# Fitting a minibinder to a putative quinol monooxygenase

How can a helix grip a surface where small and nonpolar side chains lie beside charged ones? It must fill hollows without crowding and find partners for its polar groups. That is the problem posed by this mostly helical site on a bacterial putative quinol monooxygenase.

Target: MSEPSPNSTRQPDETFWRIEVEILPGKLEEFRALVRELIVSSRQEPGTLDYDWYFNANDTICHTYERYRNSEAVIAHATTFGATFAERFSQACRQIGLDVYGSPNEKATAILDAYNPRYFALRDGFHNSI

Starting binder: GESRRERRERRRGERLAREVRGVLRNQPSASDEEFDYYIDRAERYLRDNEGDPELRAFFLFALAQLRSIRRRRSQ

The 75-residue binder makes contact mainly through helix 3, with help from helix 1. All structures and binding changes here are computed by a model, not measured. Each mutant carries a replacement in the binder and is compared with the template, the best design so far.

## Mutant 1: R72E

The binder's R72, in helix 3, rests against the target's R94. Does R72E send predicted binding up, down, or leave it flat?

Result: Flat. Glutamate only grazes R94, suggesting that the original contact contributes little. The template stays.

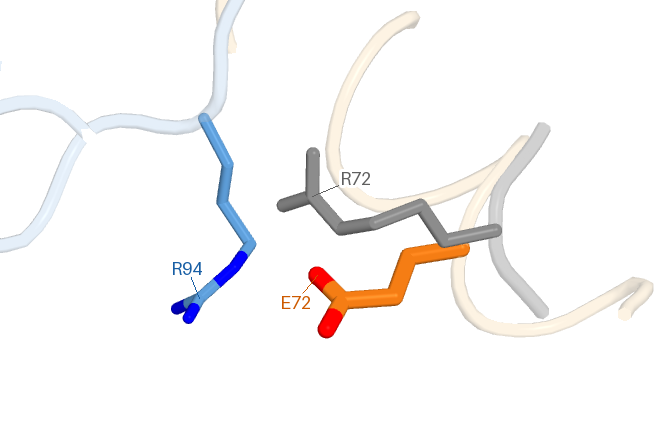
R72E beside the target's R94, with the old side chain gray, the new one orange and target residues blue. Only one of the repeated predictions is pictured each time, with dashes for its possible hydrogen bonds; the description keeps to bonds found in a majority of the models.

## Mutant 2: L60K

The binder's L60, in helix 3, lies against the target's G82 and A83. What's the verdict on L60K?

Result: Unfavourable, with weaker predicted binding. Lysine keeps these contacts but probably brings an unpaired charge to an uncharged patch. L60 stays.

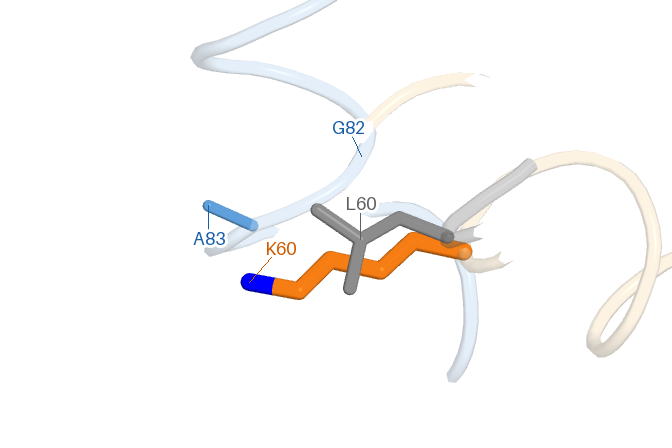
L60K with the target's G82 and A83.

## Mutant 3: A64K

The binder's A64, in helix 3, sits against the target's A86. Would A64K outcompete the template?

Result: No, it is predicted to lose badly. No reliable bound arrangement emerges, perhaps because lysine cannot fit where two alanines meet. A64 stays.

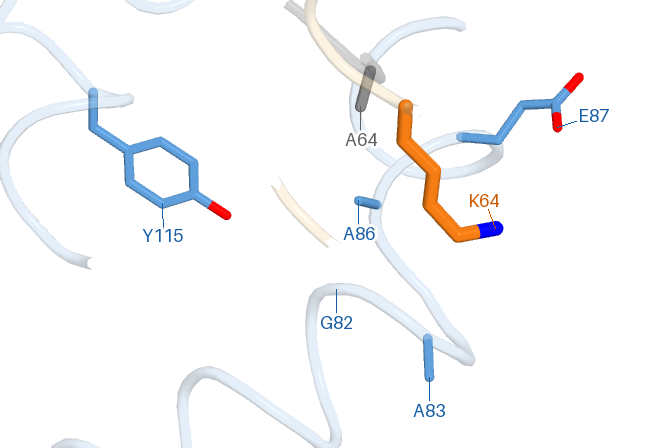
A64K with the target's G82, A83, A86, E87 and Y115.

## Mutant 4: R21M

In helix 1, the binder's R21 touches the target's D113 and hydrogen-bonds to its A110 backbone. Does R21M outperform the template?

Result: No, it underperforms in the model. Methionine still touches D113 but cannot donate the hydrogen bond, a likely cost. The binder's E54 also loses the target's I111. R21 stays.

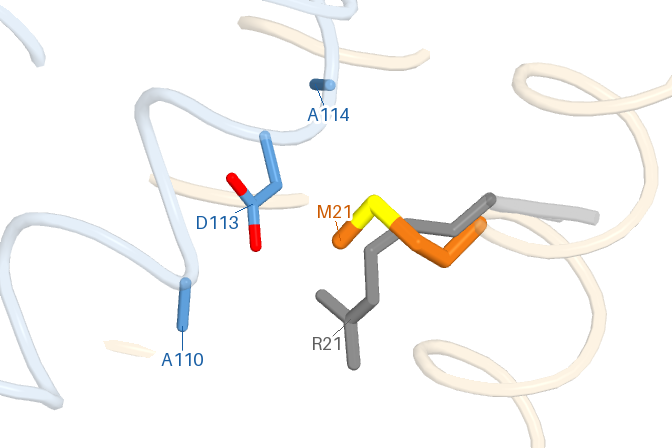
R21M with the target's A110, D113 and A114.

## Mutant 5: R71I

The binder's R71, in helix 3, forms a salt bridge with the target's E87 and a hydrogen bond with its S90. Is predicted binding impaired by R71I?

Result: Yes, impaired. Isoleucine makes no lasting target contact, and losing those polar links probably explains the drop. R71 stays.

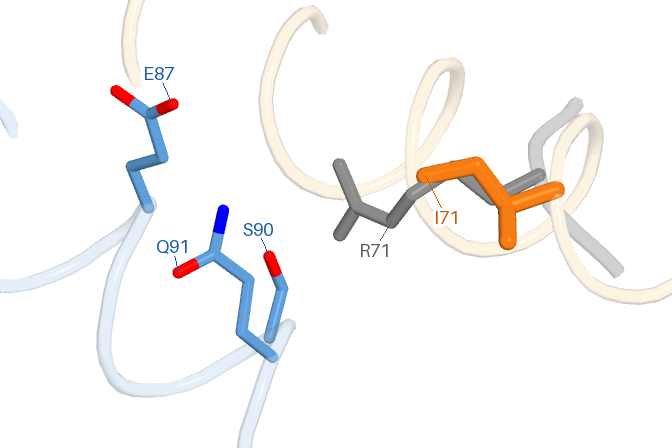
R71I with the target's E87, S90 and Q91.

## Mutant 6: L60G

The binder's L60 covers the target's G82 and A83. Up, down, or flat: how does L60G affect predicted binding?

Result: Flat. Glycine merely brushes the target's G82 and A86. The binder's E54 trades the target's I111 for I75, and the binder's A57 reaches the target's A78. Leucine's packing seems dispensable or readily offset. The template stays.

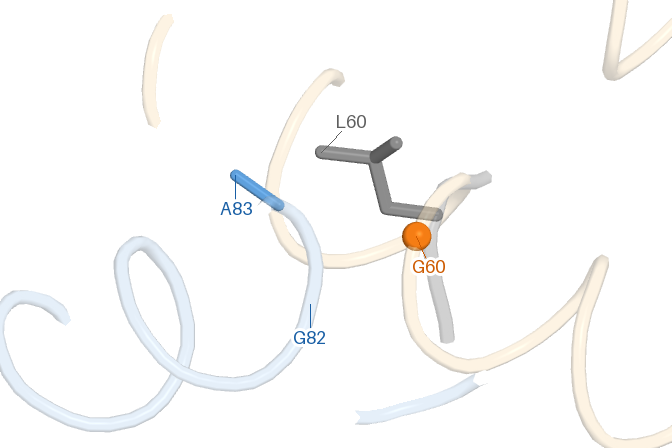
L60G with the target's G82 and A83.

## Mutant 7: R71S

The binder's R71 links to the target's E87 and S90. What's the verdict on R71S?

Result: Unfavourable, as modelled binding weakens. Serine holds no lasting contact either. Polarity alone seems insufficient without arginine's reach and charge, so R71 stays.

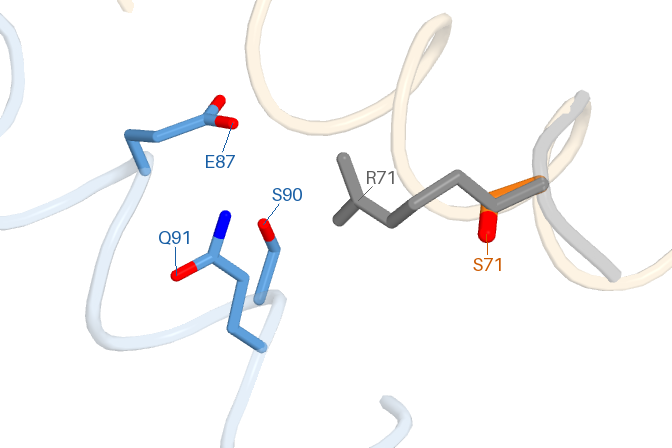
R71S with the target's E87, S90 and Q91.

## Mutant 8: S68K

The binder's S68, in helix 3, just grazes the target's S90. Would S68K outcompete the template?

Result: No, it is expected to lose by a wide margin. The model cannot place the binder with confidence. A position with little contact may still lack room for a long, charged side chain. S68 stays.

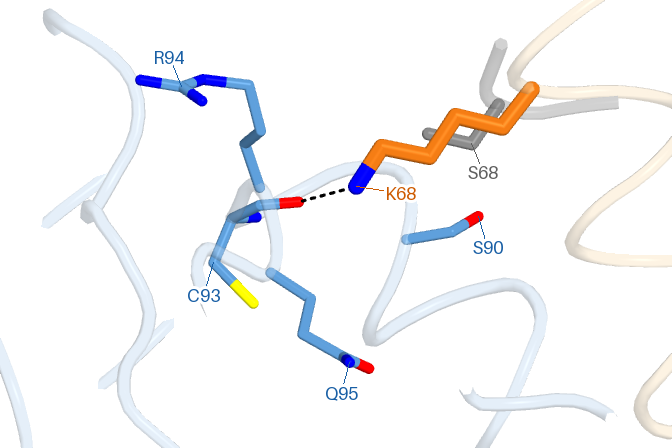
S68K with the target's S90, C93, R94 and Q95.

## Mutant 9: A64Q

The binder's A64 nestles against the target's A86. Does A64Q outperform the template?

Result: No, its predicted binding is weaker. The binder shifts, and glutamine touches the target's R94 and hydrogen-bonds to the backbone of its S90, C93 and Q95. The binder's R56 and L60 gain the target's E87, and its F61 gains the target's F89.

However, the binder's R21, L24 and E54 lose the target's A110, A114 and K107, respectively. Making room for glutamine apparently costs more than the new contacts repay. A64 stays.

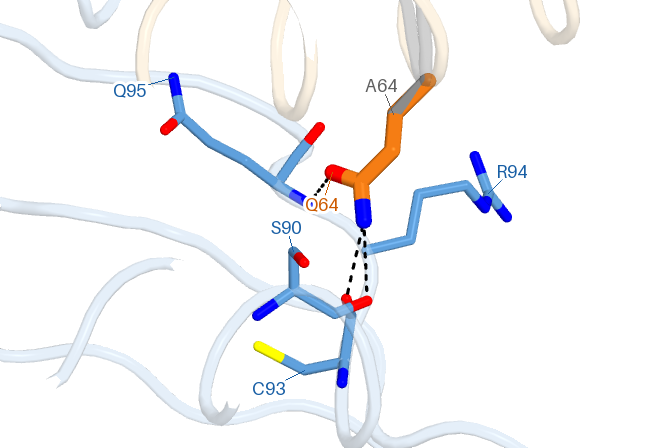
A64Q with the target's S90, C93, R94 and Q95, the old binder laid onto the new pose.

## Mutant 10: L60Q

The binder's L60 makes only packing contacts with the target's G82 and A83. Is predicted binding impaired by L60Q?

Result: Not at all; it's enhanced. Glutamine keeps the packing and hydrogen-bonds to the A83 backbone. A neutral amide plausibly suits backbone left accessible by small residues, without lysine's charge. This mutant becomes the template.

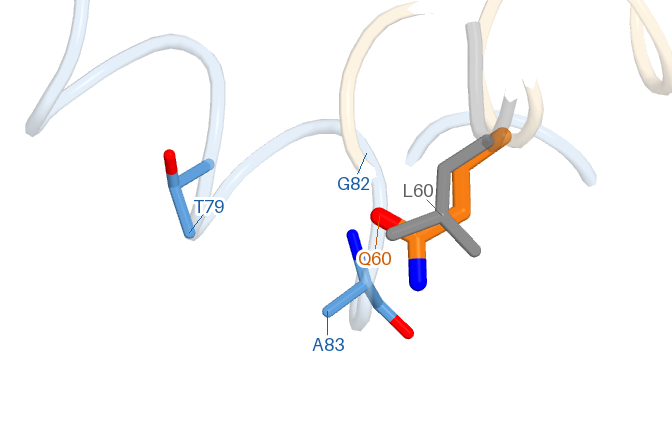
L60Q with the target's T79, G82 and A83.

## Mutant 11: Q65N

The binder's Q65, in helix 3, hydrogen-bonds to the target's Q95 and leans on its Y115. Does Q65N move predicted binding up, down, or neither?

Result: Neither. The shorter asparagine keeps Y115 and bonds to the target's A114 backbone instead, apparently an even exchange. Q65 stays.

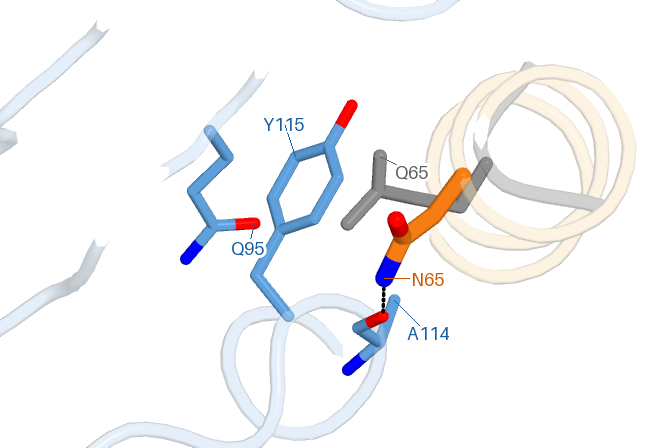
Q65N with the target's Q95, A114 and Y115.

## Mutant 12: A64V

The binder's A64 meets the target's A86 with its methyl group. What's the verdict on A64V?

Result: Strongly unfavourable for predicted binding, with no dependable bound arrangement. Even valine may be too bulky, and its branching near the backbone suits helices less well. A64 stays.

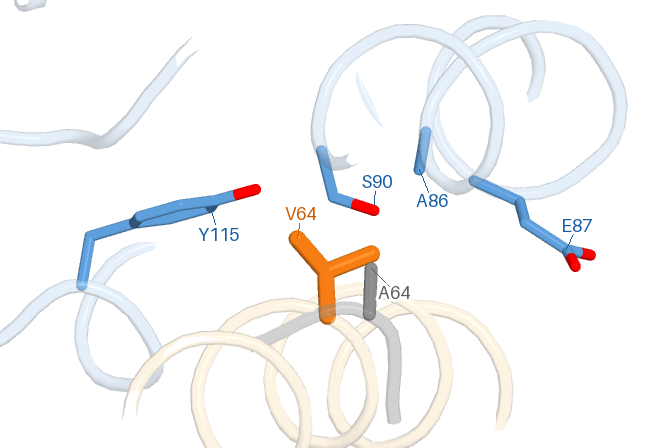
A64V with the target's A86, E87, S90 and Y115.

## Mutant 13: A64G

Again the binder's A64 starts against the target's A86. Would A64G outcompete the template?

Result: No, it is predicted to fall far behind. Glycine only skims the target's S90, and the binder's R71 loses its salt bridge to the target's E87. Alanine's methyl probably both fills the gap and steadies the helix. A64 stays.

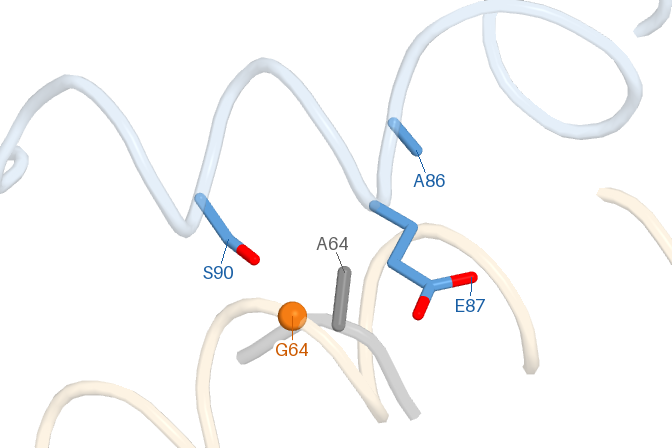
A64G with the target's A86, E87 and S90.

## Mutant 14: A57V

The binder's A57, in helix 3, touches the target's I111. Does A57V outperform the template?

Result: Yes, in the model it does. Valine keeps I111 and also reaches the target's A78 and T79, although the binder's Q60 stops packing against the target's A83. The added nonpolar bulk likely fills spare room. This is the new template.

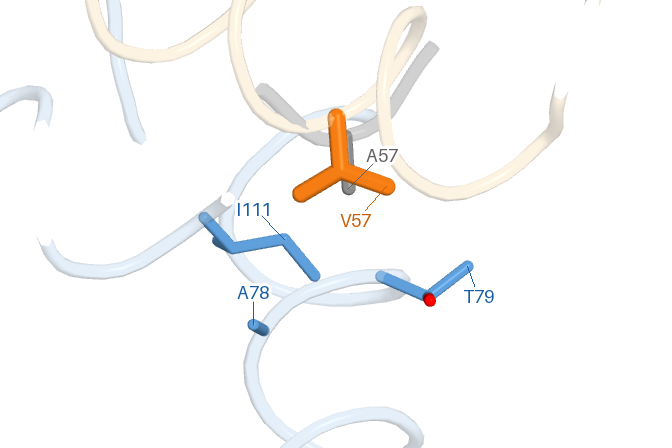
A57V with the target's A78, T79 and I111.

## Mutant 15: Q65R

In this template, the binder's Q65 rests on the target's Y115. Is predicted binding impaired by Q65R?

Result: No, it's preserved. Arginine keeps Y115 and hydrogen-bonds to the target's Q95 and A114 backbone. The binder's F58 gains the target's D113, while the target's S90 loses its bond to the binder's R71 but engages the binder's S68 and A64 backbone. The extra contacts bring no evident benefit, so Q65 stays.

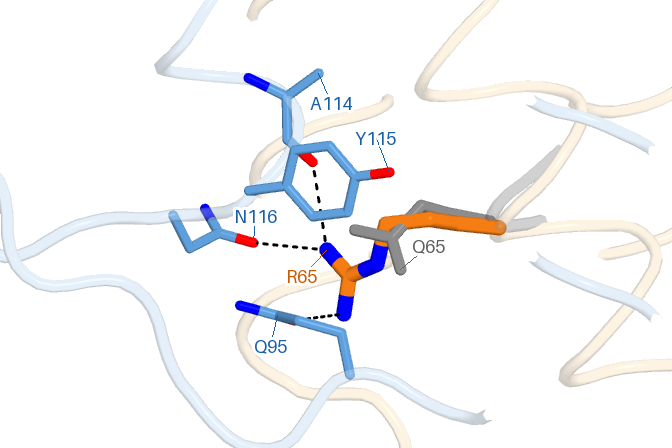
Q65R with the target's Q95, A114, Y115 and N116.

## Mutant 16: R18A

The binder's R18, in helix 1, has no persistent target contact. Up, down, or flat: what does R18A do to predicted binding?

Result: Flat. Alanine makes no lasting contact either, as expected away from the interface. The template stays.

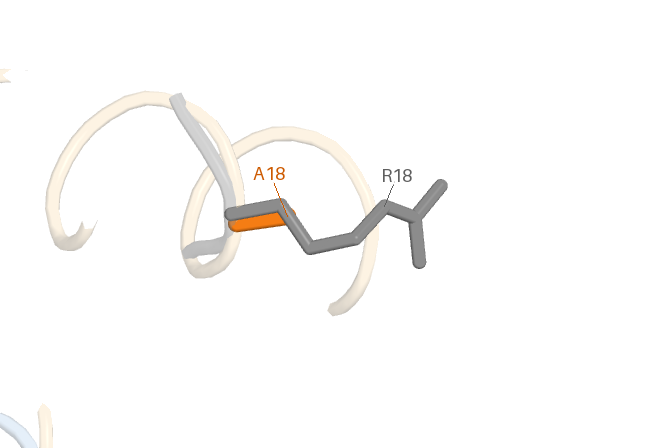
R18A, with no target residue close enough to draw.

## Mutant 17: A42S

The binder's A42, in helix 2, makes no regular contact with the target. What's the verdict on A42S?

Result: Neutral. Predicted binding is unchanged, presumably because serine also stays clear of the target. A42 remains.

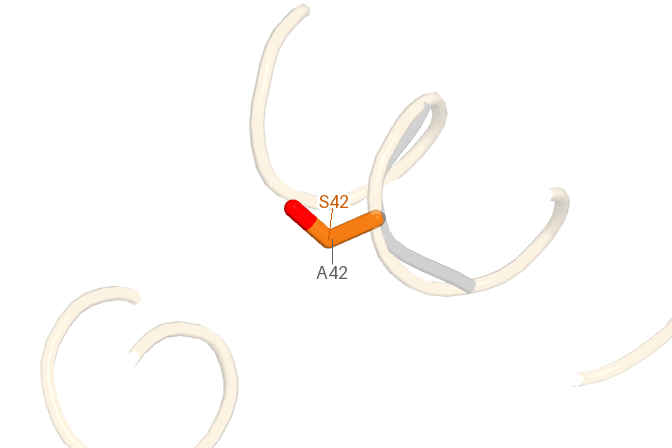
A42S, with no target residue near enough to show.

## Mutant 18: F61L

The binder's F61, in helix 3, presses against the target's A78, F81, G82, I111, A114 and Y115. Would F61L outcompete the template?

Result: Yes, the model suggests it would. Leucine retains only F81 and A114, while the binder's Q60 regains its packing against the target's A83. Contacts alone do not explain the gain, though a smaller side chain may let the helix settle more comfortably. This mutant becomes the template.

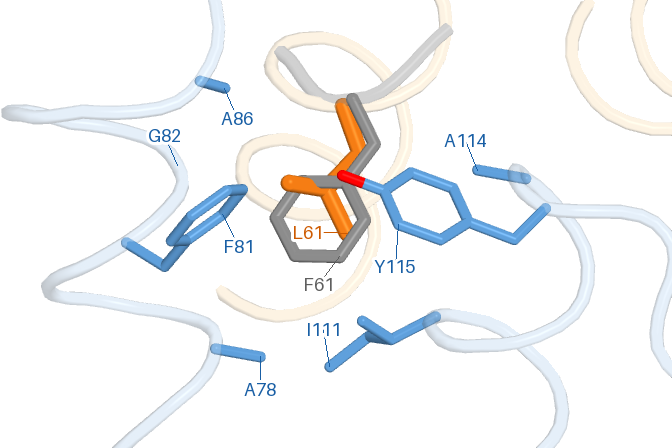
F61L with the target's A78, F81, G82, A86, I111, A114 and Y115.

## Mutant 19: R72E

The binder's R72 now touches the target's R94 with their positive charges close together. Does R72E outperform this template?

Result: No, they are predicted to perform alike. Glutamate forms a salt bridge with R94, but surrounding water may blunt both attraction and repulsion here. R72 stays.

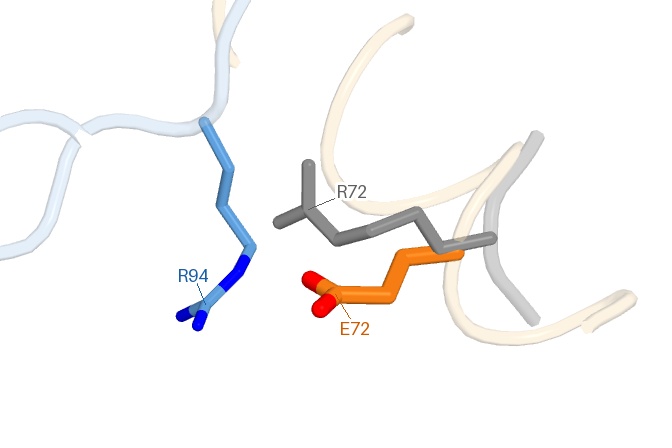
R72E with the target's R94.

## What this target wants from a binder

The best design is A57V/L60Q/F61L, with a confidently modelled interface and predicted binding far better than at the start.

Final binder: GESRRERRERRRGERLAREVRGVLRNQPSASDEEFDYYIDRAERYLRDNEGDPELRVFFQLALAQLRSIRRRRSQ

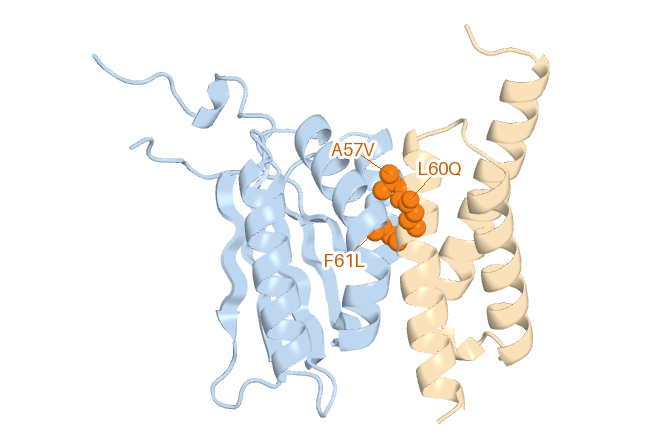
The final complex, with the target pale blue, the binder pale orange and side chains that differ from the start as orange spheres.

The predictions favor a closely fitted helix 3. On the binder, that means valine at 57 against the target's A78, T79 and I111, leucine at 61 against its F81 and A114, and neutral glutamine at 60 bonding to its A83 backbone. Binder position 64, facing the target's A86, prefers alanine over every larger or smaller residue tried.

They also favor keeping the binder's arginines at 71, for the target's E87 and S90, and at 21, which finally forms a salt bridge with the target's D113. Salt bridges from the binder's E54 and R67 to the target's K107 and E87, respectively, are also present, but their importance is untested. Binder positions 18, 42, 65 and 72 tolerate the replacements tried.

The model argues against lysine at binder positions 60, 64 and 68, and against assuming that more contacts mean stronger binding.